# Mutations in a nanobody against an MmcQ/YjbR family protein

This site on an MmcQ/YjbR family DNA-binding protein from Phyllobacteriaceae mixes aromatic and aliphatic side chains with charges of both signs. A binder must cover the nonpolar surface while accommodating the charged groups beside it.

Target sequence: MMTEEDFRALALSMPQTVEDSHFDVADFRVGGHIFATFRTQDGRAVVKLSPEEQILFREQAEALFTPVPGSWGEKGWTMIALEKIEPDLLRQAMHLAWRSVAPRALL

Starting nanobody (VHH): EVQLVESGGGLVQAGESLRLSCAASGSIADAYSVGWYRQPPGKQREGVAAIFFLGNIAYAESVKGRFAISKANAKNTVYLQMNSLRPEDTAVYYCKVILESPDYWGQGTQVTVSS

All structures, and all gains, losses and ties in binding, are computed rather than measured. Numbering is sequential along each chain and follows no antibody scheme. Each round mutates the running best, initially the starting nanobody, and is compared with it.

## F53I

Binder F53, in CDR2, rests against target V68 and W72. The bottom line on F53I is poorer predicted binding. Isoleucine retains W72 but loses V68, probably because it spans less than a ring.

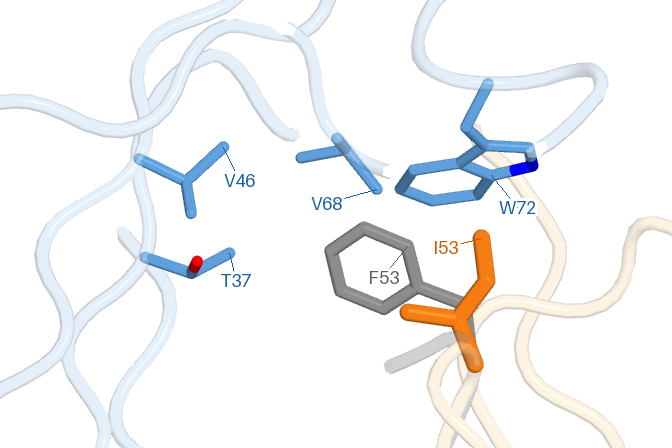
F53I near target T37, V46, V68 and W72, with the old side chain gray, the new one orange and target residues blue. Dashes in these pictures mark polar contacts in a single prediction; the description keeps to bonds found in a majority of the models.

## F53L

Leucine now replaces the same ring beside target V68 and W72. The variant's predicted affinity decreases sharply. No reliable pose emerges, so contacts cannot explain the drop, though both aliphatic replacements suggest a preference for an aromatic.

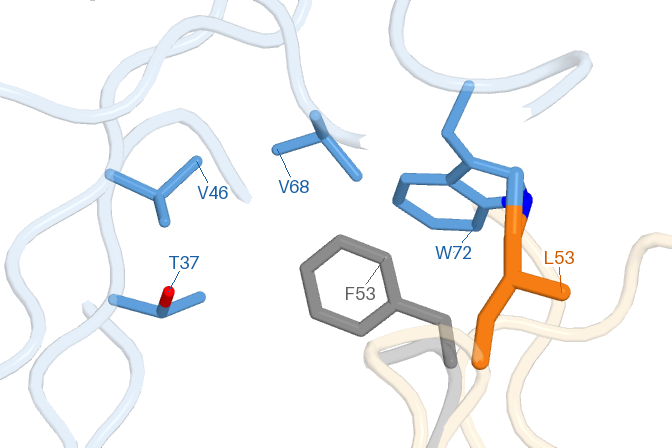
F53L with target T37, V46, V68 and W72.

## S101T

Binder S101, in CDR3, hydrogen-bonds to the backbone of target G32 and touches H33. On this prediction, S101T would make binding essentially no different, and serine stays. Threonine lacks the hydrogen bond but packs against both residues, which may compensate in this setting.

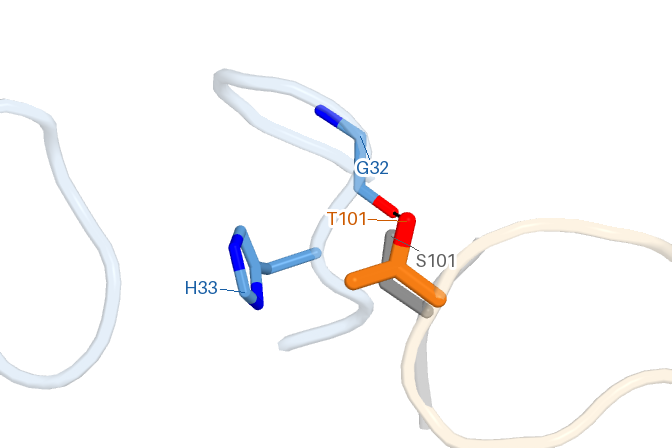
S101T with target G32 and H33.

## I98H

Binder I98, in CDR3, lies against target H22. With I98H, the modelled hold on the target loosens. Histidine leaves H22, hydrogen-bonds to target R29 and touches I34, apparently a poor exchange for the original packing.

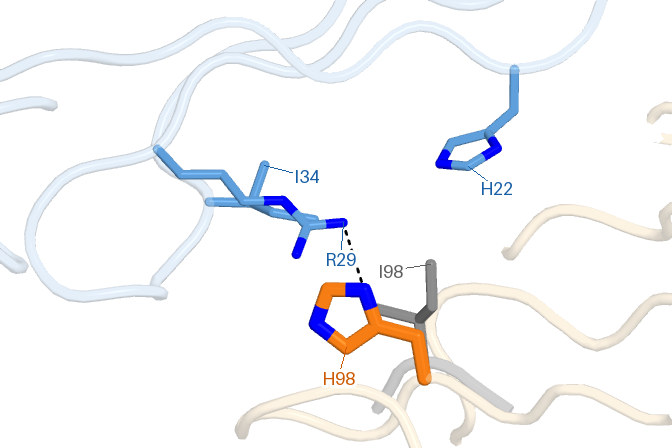
I98H with target H22, R29 and I34.

## F52A

Binder F52, in CDR2, covers target H22, F23 and V25. The F52A variant's predicted grip is looser than before. Alanine only grazes V25, and binder N56 loses its hydrogen bond to target R39. The ring seems needed to fill this space.

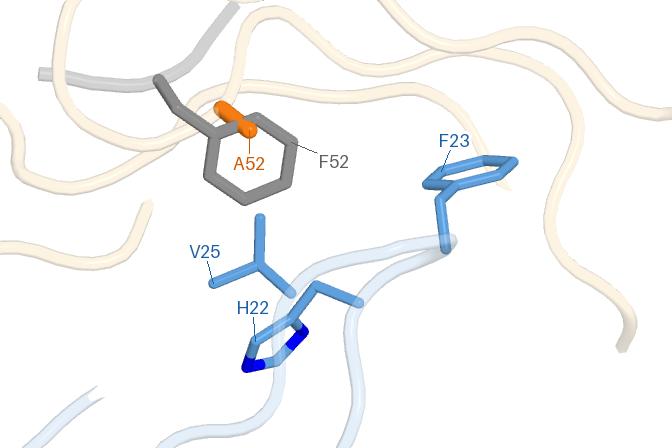
F52A with target H22, F23 and V25.

## A58P

Binder A58, in CDR2, contacts target F23. The bottom line on A58P is improved predicted binding, and it becomes the running best. Proline keeps F23, while binder L54 gains packing on target R39 and binder K96 a hydrogen bond to target H22. Proline restricts the backbone, which may position these other residues better.

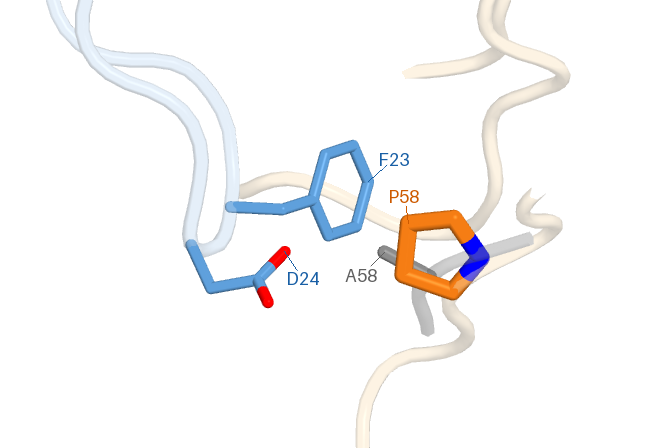
A58P with target F23 and D24.

## Y32G and I98T

Binder Y32, in CDR1, packs against target I34, T37 and W72, and binder I98 against target H22. With both mutations, predicted affinity decreases greatly. Glycine only brushes W72, threonine only brushes I34, and binder K96 approaches the like-charged target R29. Lost packing is the likely cause, but the two effects cannot be separated.

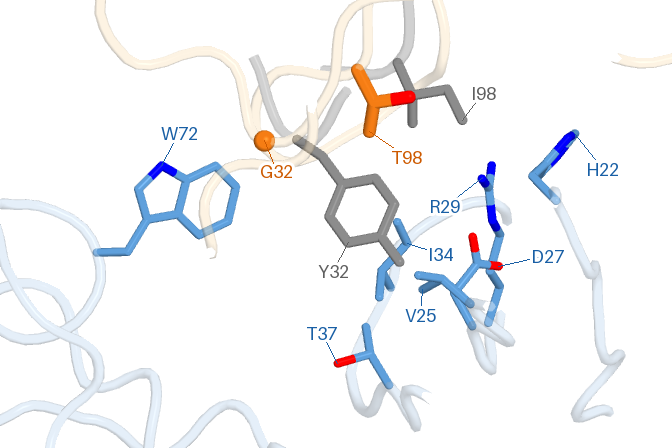
Y32G and I98T with target H22, V25, D27, R29, I34, T37 and W72.

## Y32E

Here only Y32 changes, from its place against target I34, T37 and W72. On this prediction, Y32E would make binding much weaker. Glutamate keeps W72 alone and sits near the negative target D27, while binder framework residue Y37 loses its hydrogen bond to target H22. Repulsion probably compounds the loss of the ring.

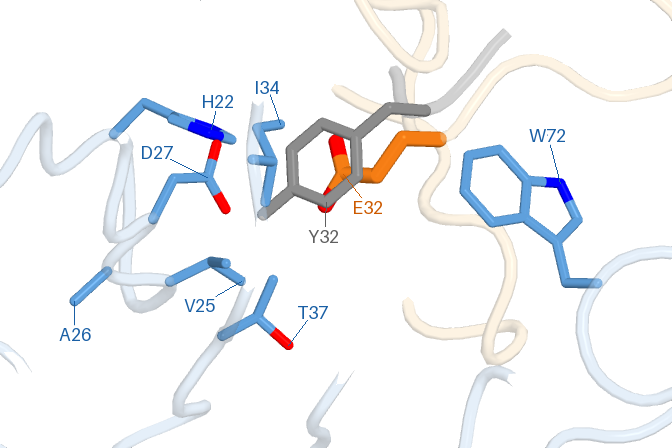
Y32E with target H22, V25, A26, D27, I34, T37 and W72.

## D30S and Y32F

In CDR1, binder D30 hydrogen-bonds to target S71, and Y32 contacts target I34, T37 and W72. With D30S and Y32F, the modelled hold tightens, and both enter the running best. Serine barely reaches target W72 and K75, and binder Y37 loses its bond to target H22. Phenylalanine exchanges T37 for target W77 and may suit these nonpolar neighbors better without a hydroxyl, although neither mutation can be credited alone.

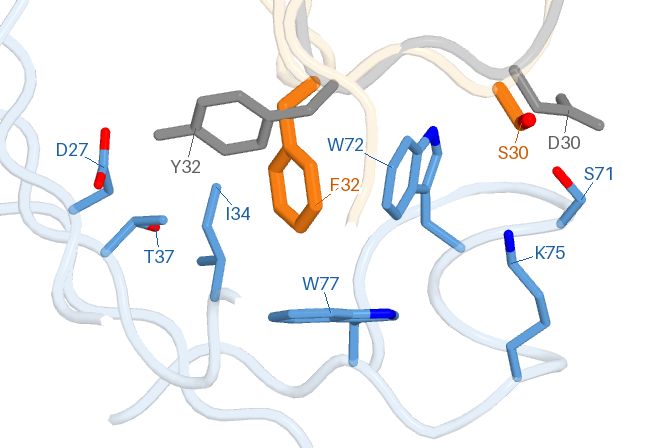
D30S and Y32F with target D27, I34, T37, S71, W72, K75 and W77.

## L99M

Binder L99, in CDR3, makes only glancing contact with target I34. The L99M variant's predicted grip is tighter than before, and methionine is carried forward. Its own contact is equally marginal and does not explain the gain. Binder F32 now also reaches target T37, hinting at an indirect adjustment.

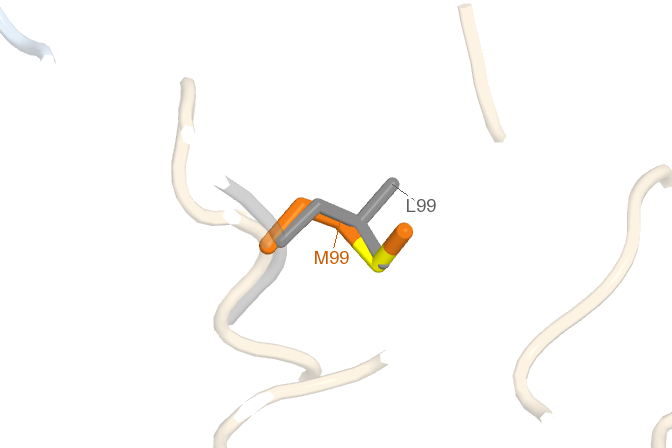
L99M, with no target residue close enough to be drawn.

## S101T on the updated design

Binder S101 still bonds to the backbone of target G32 and touches H33. The bottom line on S101T this time is poorer predicted binding. Threonine scarcely meets either residue, and binder E100 loses a backbone hydrogen bond to target I34. The compensating packing seen earlier is absent, which may account for the difference.

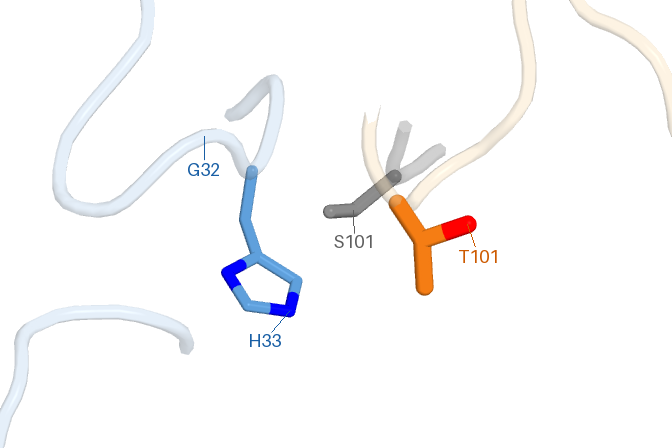
S101T with target G32 and H33.

## F32Y and P58A

Binder F32 contacts target I34, T37, W72 and W77, and binder P58 contacts target F23. When both revert to their starting residues, predicted affinity decreases steeply. Tyrosine loses W77, while alanine keeps F23. Binder Y37 also loses packing on target H22 and F23, and binder K96 its bond to H22. That bond arrived with proline, so P58A plausibly contributes, but the shares are unresolved.

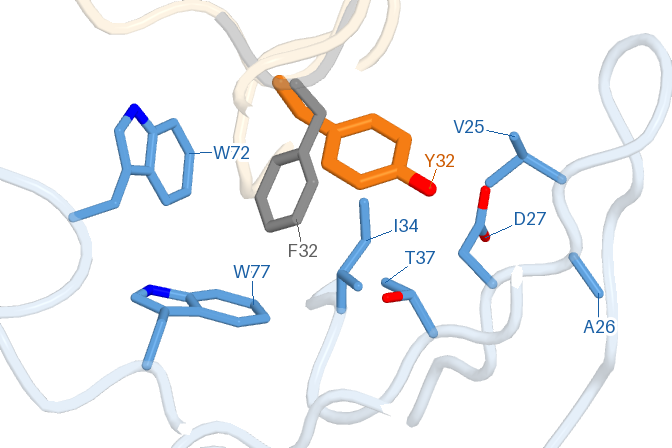
F32Y with target V25, A26, D27, I34, T37, W72 and W77.

## F52Y

Binder F52 sits against target H22, F23 and V25. On this prediction, F52Y would make binding weaker. Tyrosine keeps F23 and V25 and hydrogen-bonds to the H22 backbone, but neither it nor binder K96 now packs on H22. The new bond apparently fails to repay that loss and the cost of desolvating a hydroxyl.

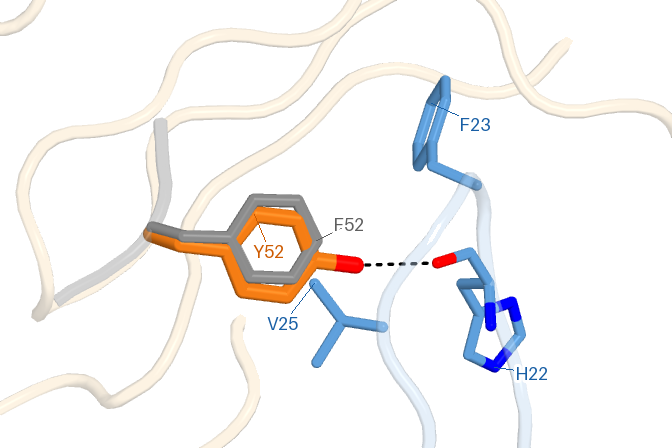
F52Y with target H22, F23 and V25.

## E100D

Binder E100, in CDR3, forms salt bridges with target K48 and K75, packs on W77 and bonds backbone to backbone with I34. With E100D, the modelled hold loosens. Only the K48 bridge survives. Aspartate has the same charge but is a methylene shorter, so reach probably matters.

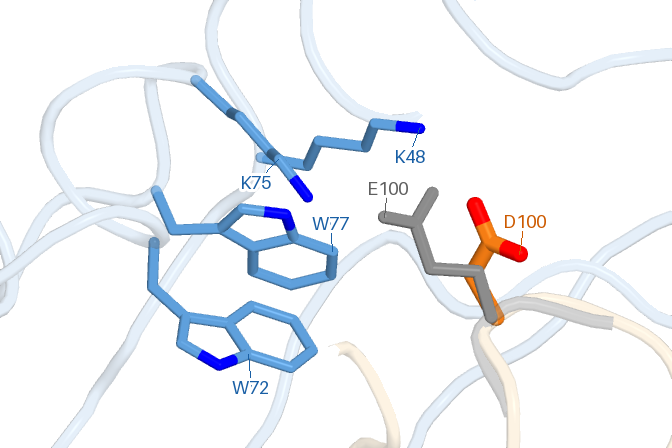
E100D with target K48, W72, K75 and W77.

## P58K

Binder P58 rests on target F23. The P58K variant's predicted grip is far looser than before. Lysine keeps F23 and adds a salt bridge to target D24 and a hydrogen bond to Q41. However, binder Y37 loses packing on target H22 and F23, as does binder K96 on H22. The new polar contacts seem worth less than the arrangement proline supports.

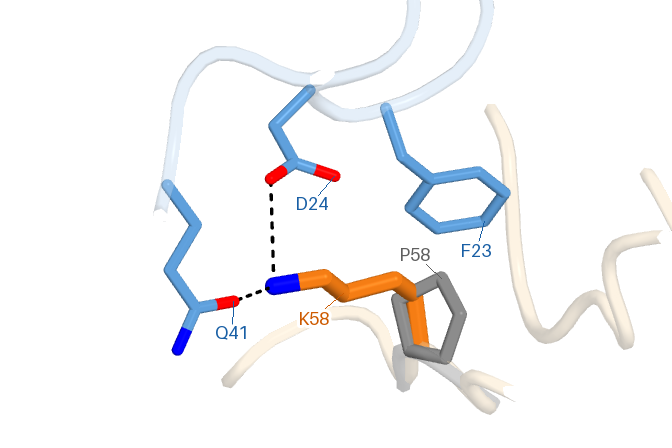
P58K with target F23, D24 and Q41.

## L54F and I98M

Binder L54, in CDR2, touches target R39 and V68, and binder I98 touches target H22. The bottom line on L54F with I98M is much poorer predicted binding. Phenylalanine trades V68 for target V25, and methionine keeps H22 while reaching target D27. Binder F32 loses target T37, and binder Y37 swaps packing on H22 for a hydrogen bond. Either replacement may disturb the fit.

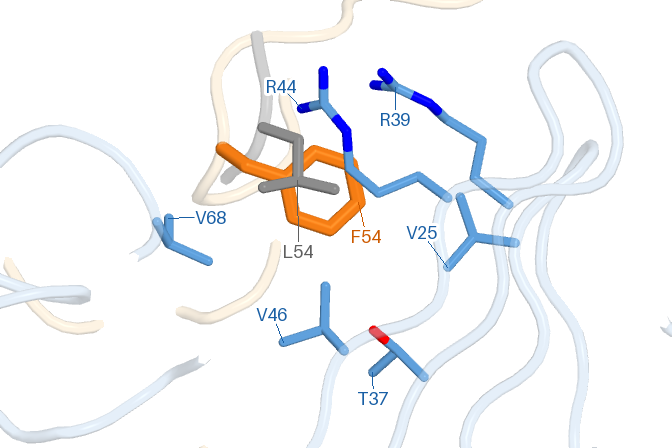
L54F with target V25, T37, R39, R44, V46 and V68.

## F32L

Binder F32 lies among target I34, T37, W72 and W77. The F32L variant's predicted affinity decreases. Leucine retains I34 and W77 but loses T37 and W72, although binder F53 gains target W77. Hydrophobicity without a ring's breadth appears insufficient.

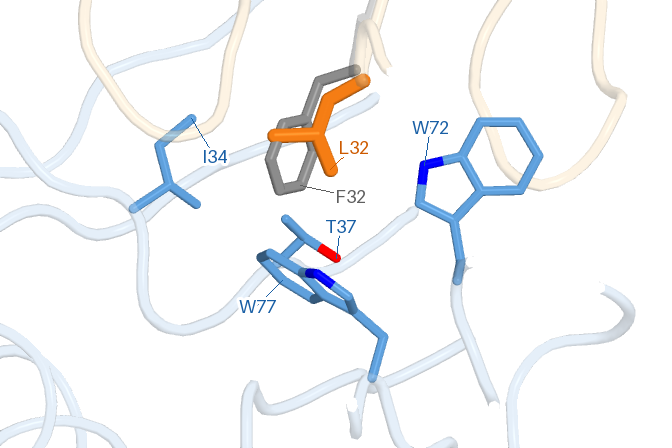
F32L with target I34, T37, W72 and W77.

## M99P

Binder M99 only skims target I34. On this prediction, M99P would make binding far weaker, and the variant has no dependable pose to inspect. Leucine and methionine both keep a backbone NH that proline lacks, so proline may distort CDR3 next to E100.

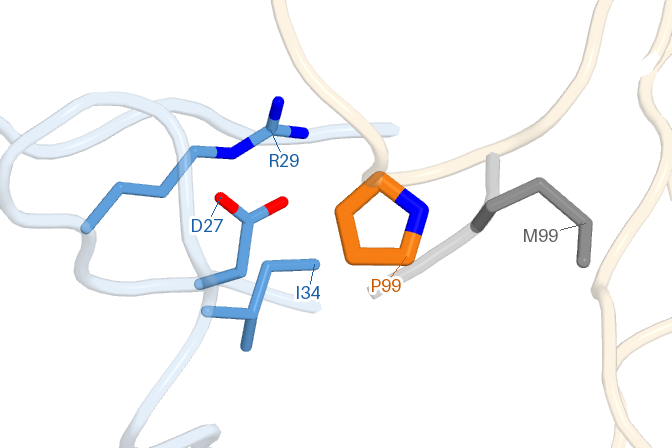
M99P laid onto the earlier design's pose, with target D27, R29 and I34.

## The final design

The best design overall carries D30S, Y32F, A58P and L99M. It is predicted to bind far better than the start, with a confidently modelled interface.

Final sequence: EVQLVESGGGLVQAGESLRLSCAASGSIASAFSVGWYRQPPGKQREGVAAIFFLGNIPYAESVKGRFAISKANAKNTVYLQMNSLRPEDTAVYYCKVIMESPDYWGQGTQVTVSS

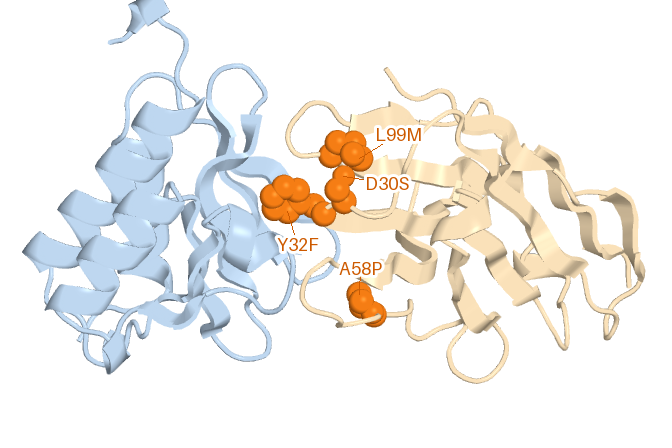
The final complex, with the target pale blue, the binder pale orange and side chains that differ from the start as orange spheres.

## What this target wants from a binder

The predictions favor aromatic packing on two patches. Binder F32 covers target I34, T37, W72 and W77, with binder F53 alongside on T37 and W72. Binder F52 covers target H22, F23 and V25, supported by binder Y37, A50, P58, K96 and I98. Phenylalanine is favored at 52 and 53, and proline at 58. Phenylalanine also looks best at 32, though its advantage over tyrosine is seen only in paired mutations.

Among polar positions, the predictions favor glutamate at binder 100, long enough to reach target K48 and K75, and serine at 101 for the backbone of target G32. Binder N56 and D103 pair with target R39 and R29, respectively, but are untested. Methionine is preferred at 99, and no tested variant improves on L54 or I98.

The predictions argue against shrinking the aromatic side chains, placing an acid at 32 near target D27, shortening E100 or putting proline at 99. They also disfavor gaining a hydrogen bond or salt bridge at the expense of packing around target H22 and F23.